Designing a nanobody against a phage-related protein

The target is a phage-related protein, and the sequence used here may represent just one domain of it.

Target sequence: MSVHFIEEAVKAKDIPQLLTFLSLITQGLQEALITQDVKAGEAVDPDLKKRVTVLAISYMKRCGDKGKSQFLSEILVPALGTHKTFVDCTDEDFRLVEAKLLEQSDA

The binder is a nanobody (VHH) of 117 residues, starting from this sequence: QLQLVESGGGLVQAGGSMRLSCAASGSIDGWVMGWHRQAPGKQRELVAAIEDGRTRYDDSVKGRFTISRDNTKNTVYLQMNSLKVEDTAVYYCARGFDFDPEAFDYWGQGTQVTVSS

Backbone model:
Amino acid sequence: MSVHFIEEAVKAKDIPQLLTFLSLITQGLQEALITQDVKAGEAVDPDLKKRVTVLAISYMKRCGDKGKSQFLSEILVPALGTHKTFVDCTDEDFRLVEAKLLEQSDA
Amino acid sequence: QLQLVESGGGLVQAGGSMRLSCAASGSIDGWVMGWHRQAPGKQRELVAAIEDGRTRYDDSVKGRFTISRDNTKNTVYLQMNSLKVEDTAVYYCARGFDFDPEAFDYWGQGTQVTVSS
Repeated sequence: MSVHFIEEAVKAKDIPQLLTFLSLITQGLQEALITQDVKAGEAVDPDLKKRVTVLAISYMKRCGDKGKSQFLSEILVPALGTHKTFVDCTDEDFRLVEAKLLEQSDA
Repeated sequence: QLQLVESGGGLVQAGGSMRLSCAASGSIDGWVMGWHRQAPGKQRELVAAIEDGRTRYDDSVKGRFTISRDNTKNTVYLQMNSLKVEDTAVYYCARGFDFDPEAFDYWGQGTQVTVSS
């Protein structure tokens, strides 16, 4: 679709054709965003996430009532540099958290 | 050890309303509290969760269900409005560390909700 066709539709005040051009552009942007979102969302390995979740629960149970706050302060923030929920974590994030949890399991 | 006891379930007609309660034996302050449900032949799914006023809902219940908590009573509620037959399930109260459905580690025994047409 060329700029020439858009210019002709504007000159002719051809609203249906302009809406068609807008729809094609919108569809292309939506497809690009969906591809980007799908790759980001599907980058998480479910076996890795499950393994890290099990380790995190085990850590928190050993810490008792302060388990969540200790997990955040001793494991999550040191591993990631910031607070981040598991829903938002990537595979790399989970590997860093796993490594930190495994370090602490021997302490 | 934390214990969670659900109540308020039962039989209701489609379009009706019901409120579930979850009494905790200890403090739930600072934790994520959630309601999960398991329909016959289906996997258990997170329906709603709450942490310090932040809430999260499954898309199938948005606008119909409301989770709330009363920290002075250590109690979590699920208000269910505009009930549908597909909401029929055993509803479980759970405590977790995150909004991720796999992050819940203490569970109640469940309460049956049956929505009839």

Residues are numbered sequentially along each chain, without an antibody numbering scheme. The site on the target is mostly helical: K49, T53, I57, M60, K61, G67, K68, F86 and V87 lie in helices, while G64, D65 and T85 lie in loops. It thus offers hydrophobic side chains alongside several lysines and an aspartate.

In the starting design, the binder's CDR1 and CDR2 loops meet target K68, with G30 making a backbone hydrogen bond, W31 lying against it and E51 forming a salt bridge. In CDR3, F97 sits among target T53, I57, M60, K68 and F86. Binder D98 contacts target T85 and F86, binder D100 pairs with target K49, and binder D105 rests against target I57.

All structures and changes in binding described here come from computation, and only experiments could confirm them. Each mutant is made from, and compared with, the best design so far, which we call the baseline.

We begin with D105F in CDR3, and predicted affinity increases. The aspartate contacts target I57, whereas the phenylalanine lies against both I57 and K61. A charged carboxylate is a poor partner for isoleucine, and the ring probably helps by covering that side chain and the hydrocarbon stem of the lysine. D105F is carried forward into the baseline.

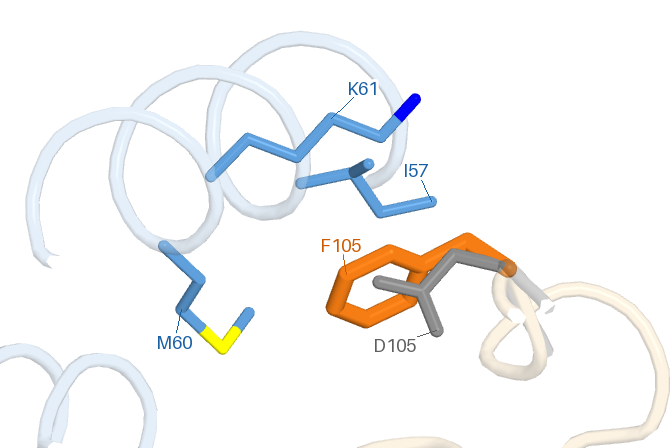
D105F is shown beside target I57, M60 and K61, with the old side chain in gray, the new one in orange and target residues in blue. In every panel, a dashed line is a polar contact in that particular model; the text counts only contacts that most of the models share.

With F97Y, also in CDR3, predicted binding is greatly reduced. The phenylalanine nestles among target T53, I57, M60, K68 and F86, but the mutant cannot be placed reliably on the target. Tyrosine adds only a hydroxyl, which suggests that this largely nonpolar patch lacks either the room or a hydrogen-bonding partner for it.

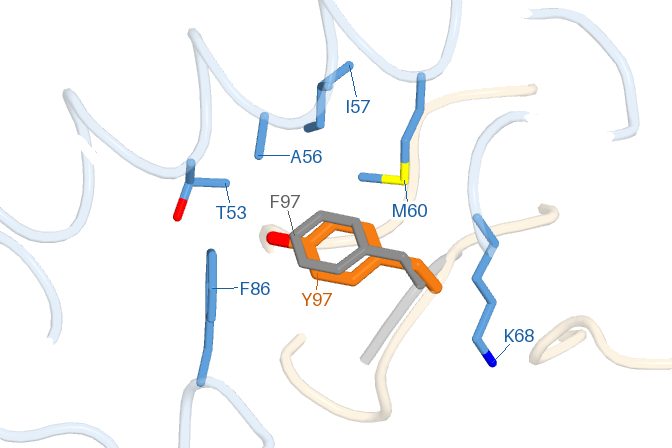
F97Y is shown among target T53, I57, M60, K68 and F86.

Histidine at the same position, F97H, causes a large decrease in predicted affinity. No dependable complex emerges, so its contacts are unknown. The histidine ring is smaller and more polar than that of phenylalanine, and we can infer that aromatic character alone does not satisfy target I57, M60 and F86.

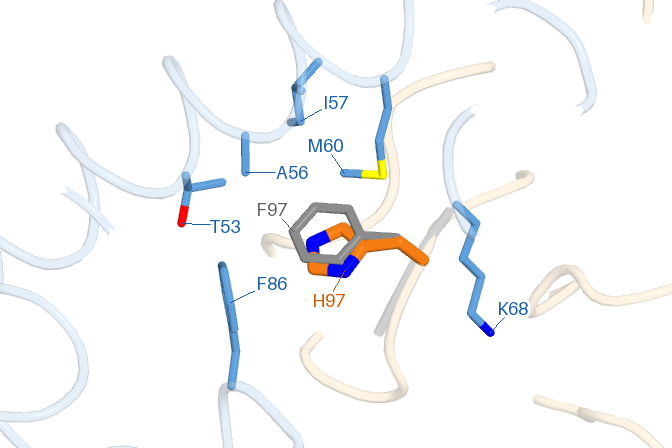
F97H appears with target T53, I57, M60, K68 and F86.

The CDR3 mutant F97V/D98S/F105V shows greatly reduced predicted binding. Short valines replace both rings that contact target I57. Serine replaces binder D98, which in the baseline lies against target T85 and F86 and hydrogen-bonds to the backbone of F86 and V87. Lost hydrophobic coverage is a plausible cause, but the mutant's position is uncertain and the mutations cannot be judged separately.

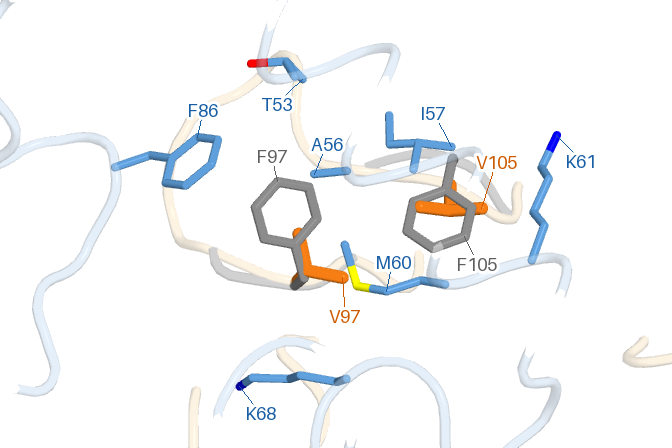
F97V and F105V are overlaid on the baseline pose, near target I57, M60, K61 and F86.

For G30D/W31R/E102D, predicted affinity decreases sharply. In the baseline's CDR1, G30 makes its backbone hydrogen bond with target K68, while W31 contacts target M60 and K68 and hydrogen-bonds to the backbone of D65. Binder E102, in CDR3, only grazes target K50, T53 and I57. No trustworthy arrangement is found for the mutant. Arginine beside a lysine may be repelled, and losing glycine may strain the loop, but neither effect is isolated.

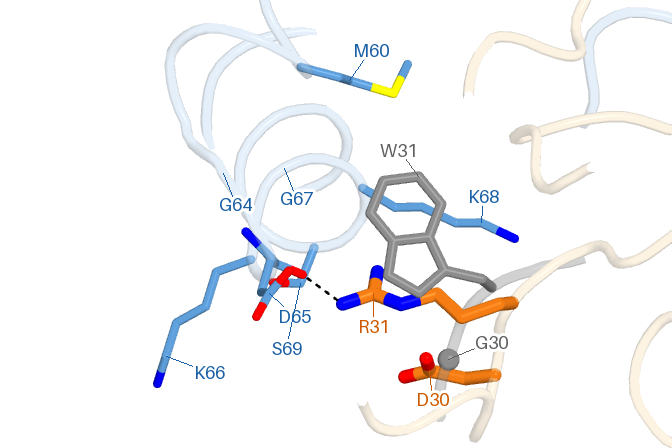
W31R and G30D are drawn with target M60, D65, G67 and K68.

R54T, in CDR2, leaves predicted binding essentially unchanged. The arginine only brushes target T85, and the threonine makes no lasting contact, so there seems to be little to lose at this peripheral position. The baseline keeps R54.

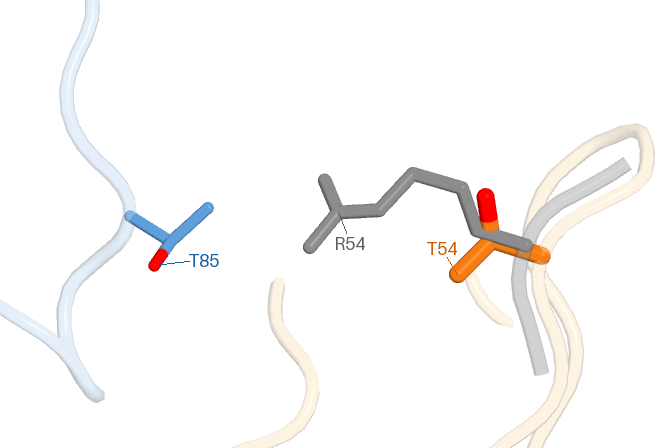
R54T is shown near target T85.

When F105L is made in CDR3, predicted affinity decreases. Leucine still reaches target I57 and K61, but elsewhere binder W31 loses contact with target M60, and binder F97 with target T53. The broad ring may help seat the whole binder in a way that leucine does not. A mutation can keep its own partners and still disturb those of other residues.

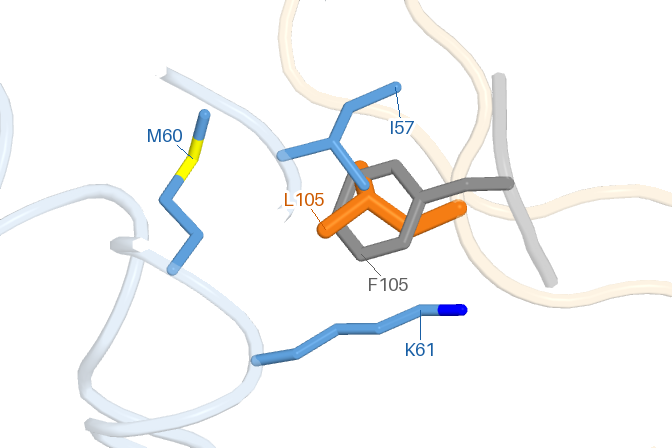
F105L appears beside target I57, M60 and K61.

S27R/R56E/F105Q, with a mutation in each CDR, reduces predicted binding. In the baseline, binder S27 and R56 make only glancing contact with target D65 and V87, respectively, and the mutant's contacts cannot be assigned. Putting polar glutamine in place of the ring against target I57 and K61 is a likely cost, though the two charge changes may also matter.

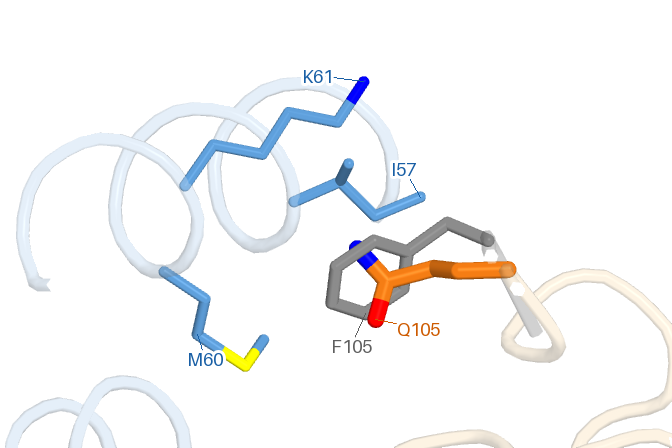
F105Q is drawn with target I57, M60 and K61.

In R54E/E102G/F105I, predicted affinity decreases. Binder position 54 loses its faint contact with target T85, while G102 still skims target T53 and I57 but no longer K50. Isoleucine keeps the contacts with target I57 and K61, yet binder W31 again parts from target M60, and binder F97 from target T53. The resemblance to F105L points toward the missing ring, without excluding the other mutations.

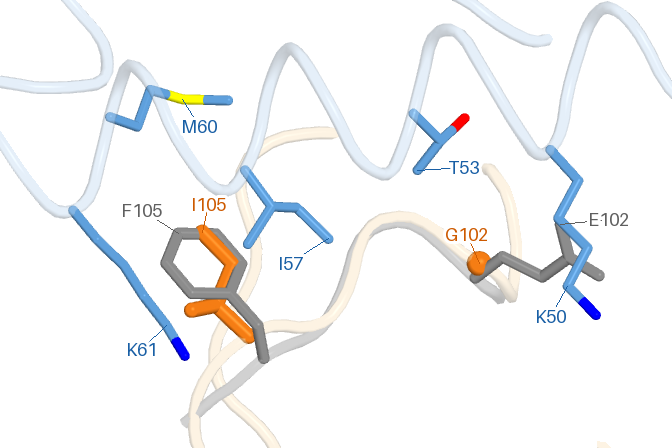
F105I and E102G are shown with target K50, T53, I57, M60 and K61.

The CDR1 mutation W31F greatly reduces predicted binding. Tryptophan lies against target M60 and K68 and hydrogen-bonds to the backbone of target D65, whereas the mutant has no well-defined placement. Phenylalanine is smaller and has no ring NH to donate a hydrogen bond, so lost surface, lost bonding or both could be responsible.

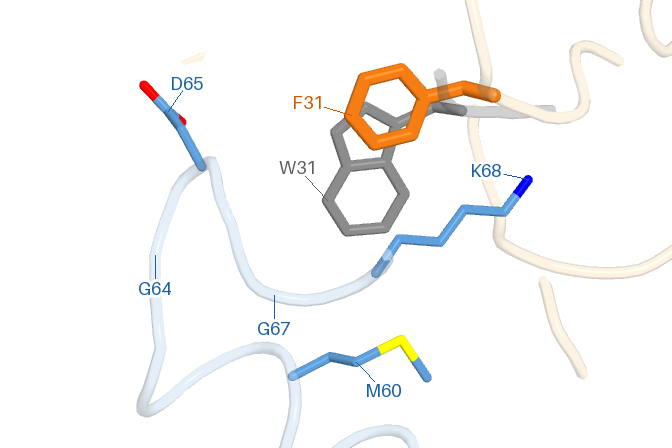
W31F appears with target M60, G64, D65, G67 and K68.

With F97D in CDR3, predicted affinity decreases steeply. The new contacts are unresolved, but the old arrangement would put a small, charged group among target I57, M60 and F86. Target K68 is nearby, yet any attraction to it apparently cannot repay losing the ring and stripping water from a carboxylate.

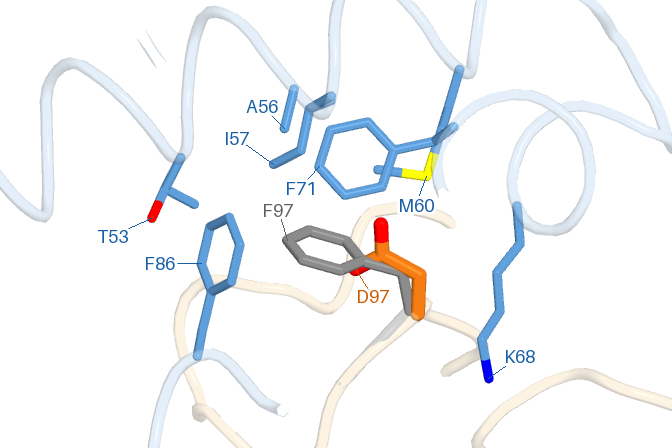
F97D is overlaid on the baseline pose, among target T53, I57, M60, K68, F71 and F86.

At the neighboring position, D98T reduces predicted binding. The aspartate rests against target T85 and F86 and hydrogen-bonds to the backbone of F86 and V87, while the mutant cannot be positioned with confidence. Carboxylates are good acceptors for exposed backbone NH groups, and the neutral, branched threonine is probably a poor substitute.

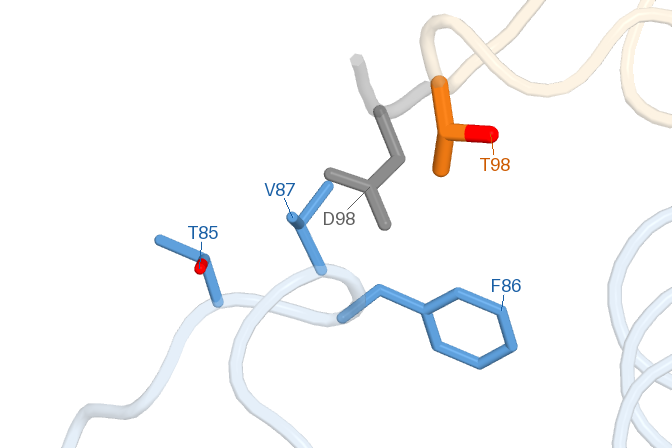
D98T is drawn beside target T85, F86 and V87.

For D52G/R56K/F105D, predicted binding is reduced. In the baseline's CDR2, D52 has no stable contact and R56 just reaches target V87. The mutant's geometry is uncertain, but restoring aspartate at position 105 undoes the earlier gain against target I57 and K61. That could account for the result, although the CDR2 mutations are not tested alone.

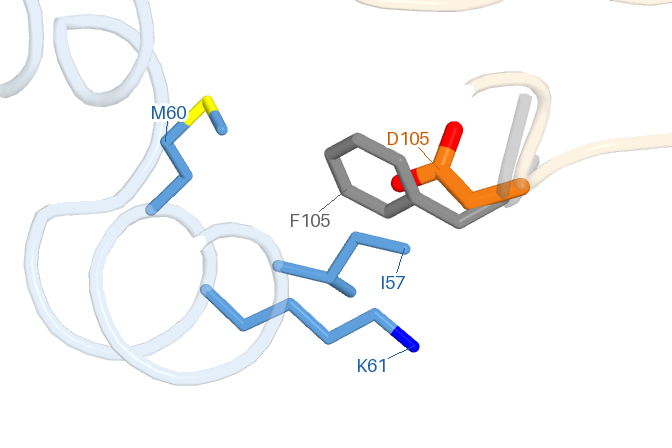
F105D is shown with target I57, M60 and K61.

Combining F97V/D98T/D100I in CDR3 brings a large decrease in predicted affinity. The mutant gives up the ring in the hydrophobic patch, the carboxylate at the target backbone and the salt bridge from binder D100 to target K49, and it yields no reliable complex. Since D98T is unfavorable alone and F97 is sensitive to replacement, this tells us little about D100 itself.

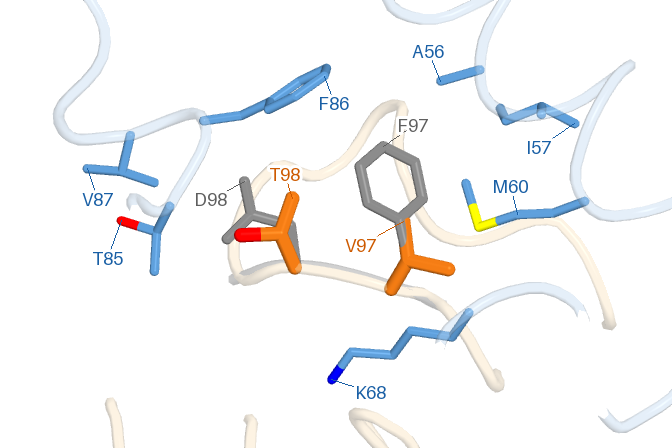
F97V and D98T are overlaid on the baseline pose, near target I57, M60, K68, T85, F86 and V87.

R95G, at the start of CDR3, strongly reduces predicted binding. The arginine forms a salt bridge with target D65, which glycine cannot do, and where the mutant would sit is unclear. Losing the charge pair is the simplest explanation, though glycine may also loosen the loop that presents binder F97.

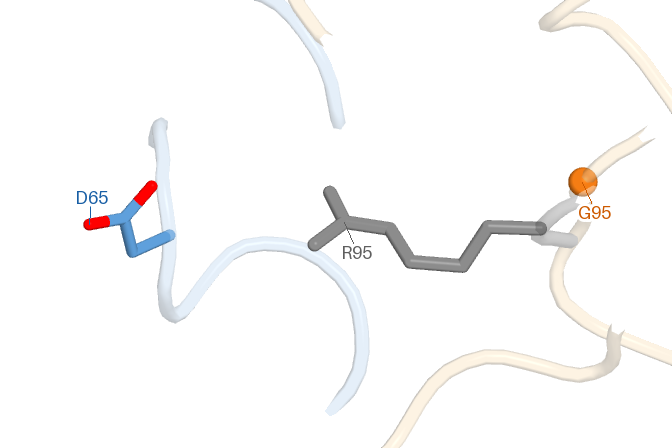
R95G appears with target D65.

With D98E/E102D/Y106Q, all in CDR3, predicted affinity increases greatly. E98 still lies against target T85 and F86 and keeps the hydrogen bond to the F86 backbone, though not the one to V87. Binder D102 only grazes target T53 and I57, and Q106 loses the tyrosine's slight contact with target K61.

These local changes do not explain the gain. Elsewhere, however, new backbone hydrogen bonds link binder S27 to target D65 and binder F97 to target K68. Perhaps the longer glutamate, or the smaller residues at the edge, let the binder settle more favorably. No single mutation can take the credit, and all three join the baseline.

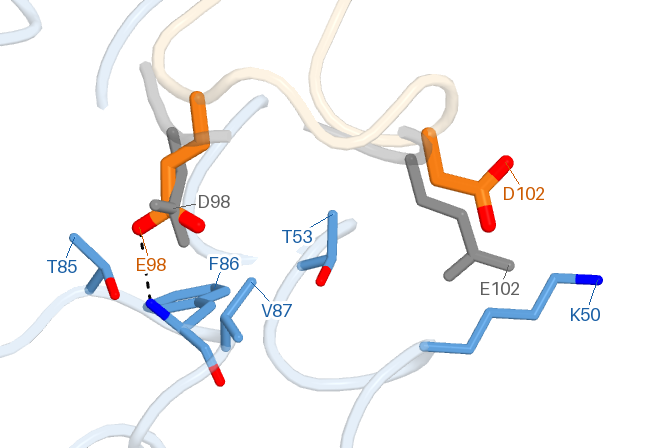
D98E and E102D are drawn with target K50, T53, T85, F86 and V87.

E51F, in CDR2, decreases predicted affinity. The glutamate forms a salt bridge with target K68, whereas the phenylalanine hardly reaches that residue. A ring can suit a lysine's stem, but this position appears to need a partner for its charged tip.

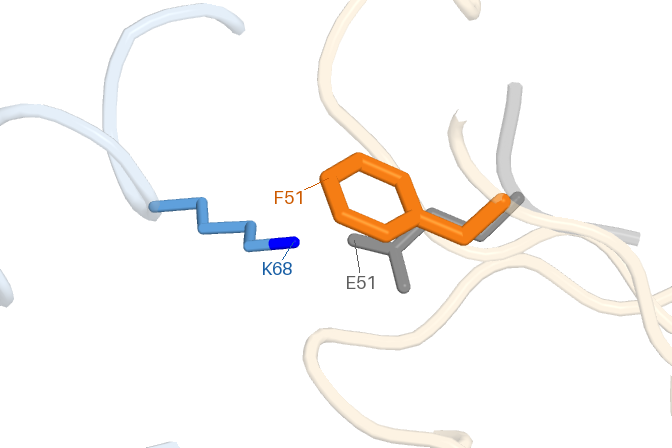
E51F is shown beside target K68.

In the CDR3 mutant F97I/E98W/F105I, predicted binding is greatly reduced. Branched aliphatic side chains replace both rings around target I57, and a bulky tryptophan replaces the carboxylate at the backbone of target F86. Each could plausibly spoil the fit, but with simultaneous mutations and no credible bound structure we cannot divide the loss among them.

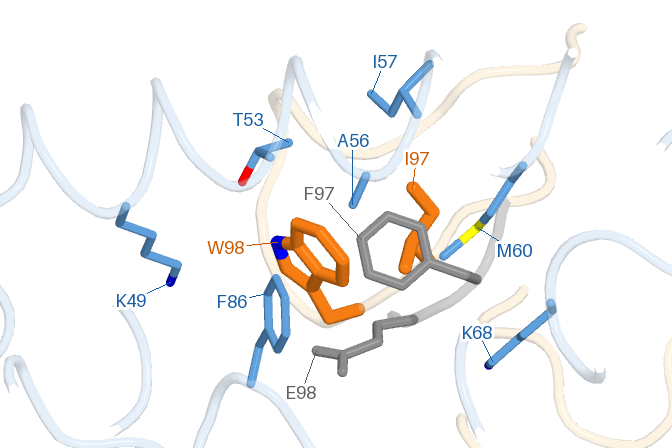
F97I and E98W appear with target K49, T53, I57, M60, K68 and F86.

The best design overall is the starting nanobody with D98E/E102D/D105F/Y106Q. Its predicted binding is greatly improved over the start, and its interface is modelled with moderate confidence.

Final sequence: QLQLVESGGGLVQAGGSMRLSCAASGSIDGWVMGWHRQAPGKQRELVAAIEDGRTRYDDSVKGRFTISRDNTKNTVYLQMNSLKVEDTAVYYCARGFEFDPDAFFQWGQGTQVTVSS

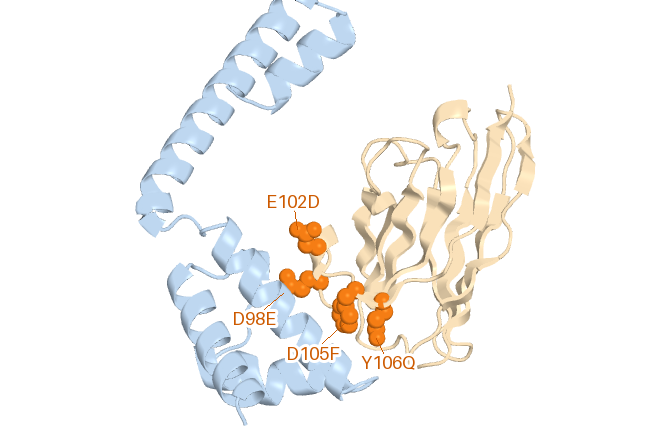
The whole final complex is shown with the target in pale blue, the binder in pale orange and the side chains that differ from the start as orange spheres.

The predictions favor a binder that covers this target's hydrophobic patch with particular aromatic side chains. Phenylalanine is preferred at binder position 97, among target T53, I57, M60, K68 and F86, and at position 105, against target I57 and K61. Position 31 favors tryptophan, which contacts target M60 and K68 while hydrogen-bonding to the backbone of D65.

Around these rings, the predictions favor matched charges, with binder R95 facing target D65 and binder E51 facing target K68. Binder D100 also pairs with target K49, though it is never tested alone. Position 98 suits an acidic side chain that can reach the backbone of target F86, and does best as glutamate together with binder D102 and Q106. Peripheral position 54 tolerates threonine.

By the same predictions, the changes to avoid in the binder are polar or charged groups at 97, a smaller ring at 31, aliphatic or polar replacements at 105, and removal of the charged side chains at 51, 95 and 98. Even substitutions that look conservative, such as F97Y and W31F, carry a large predicted cost at this site.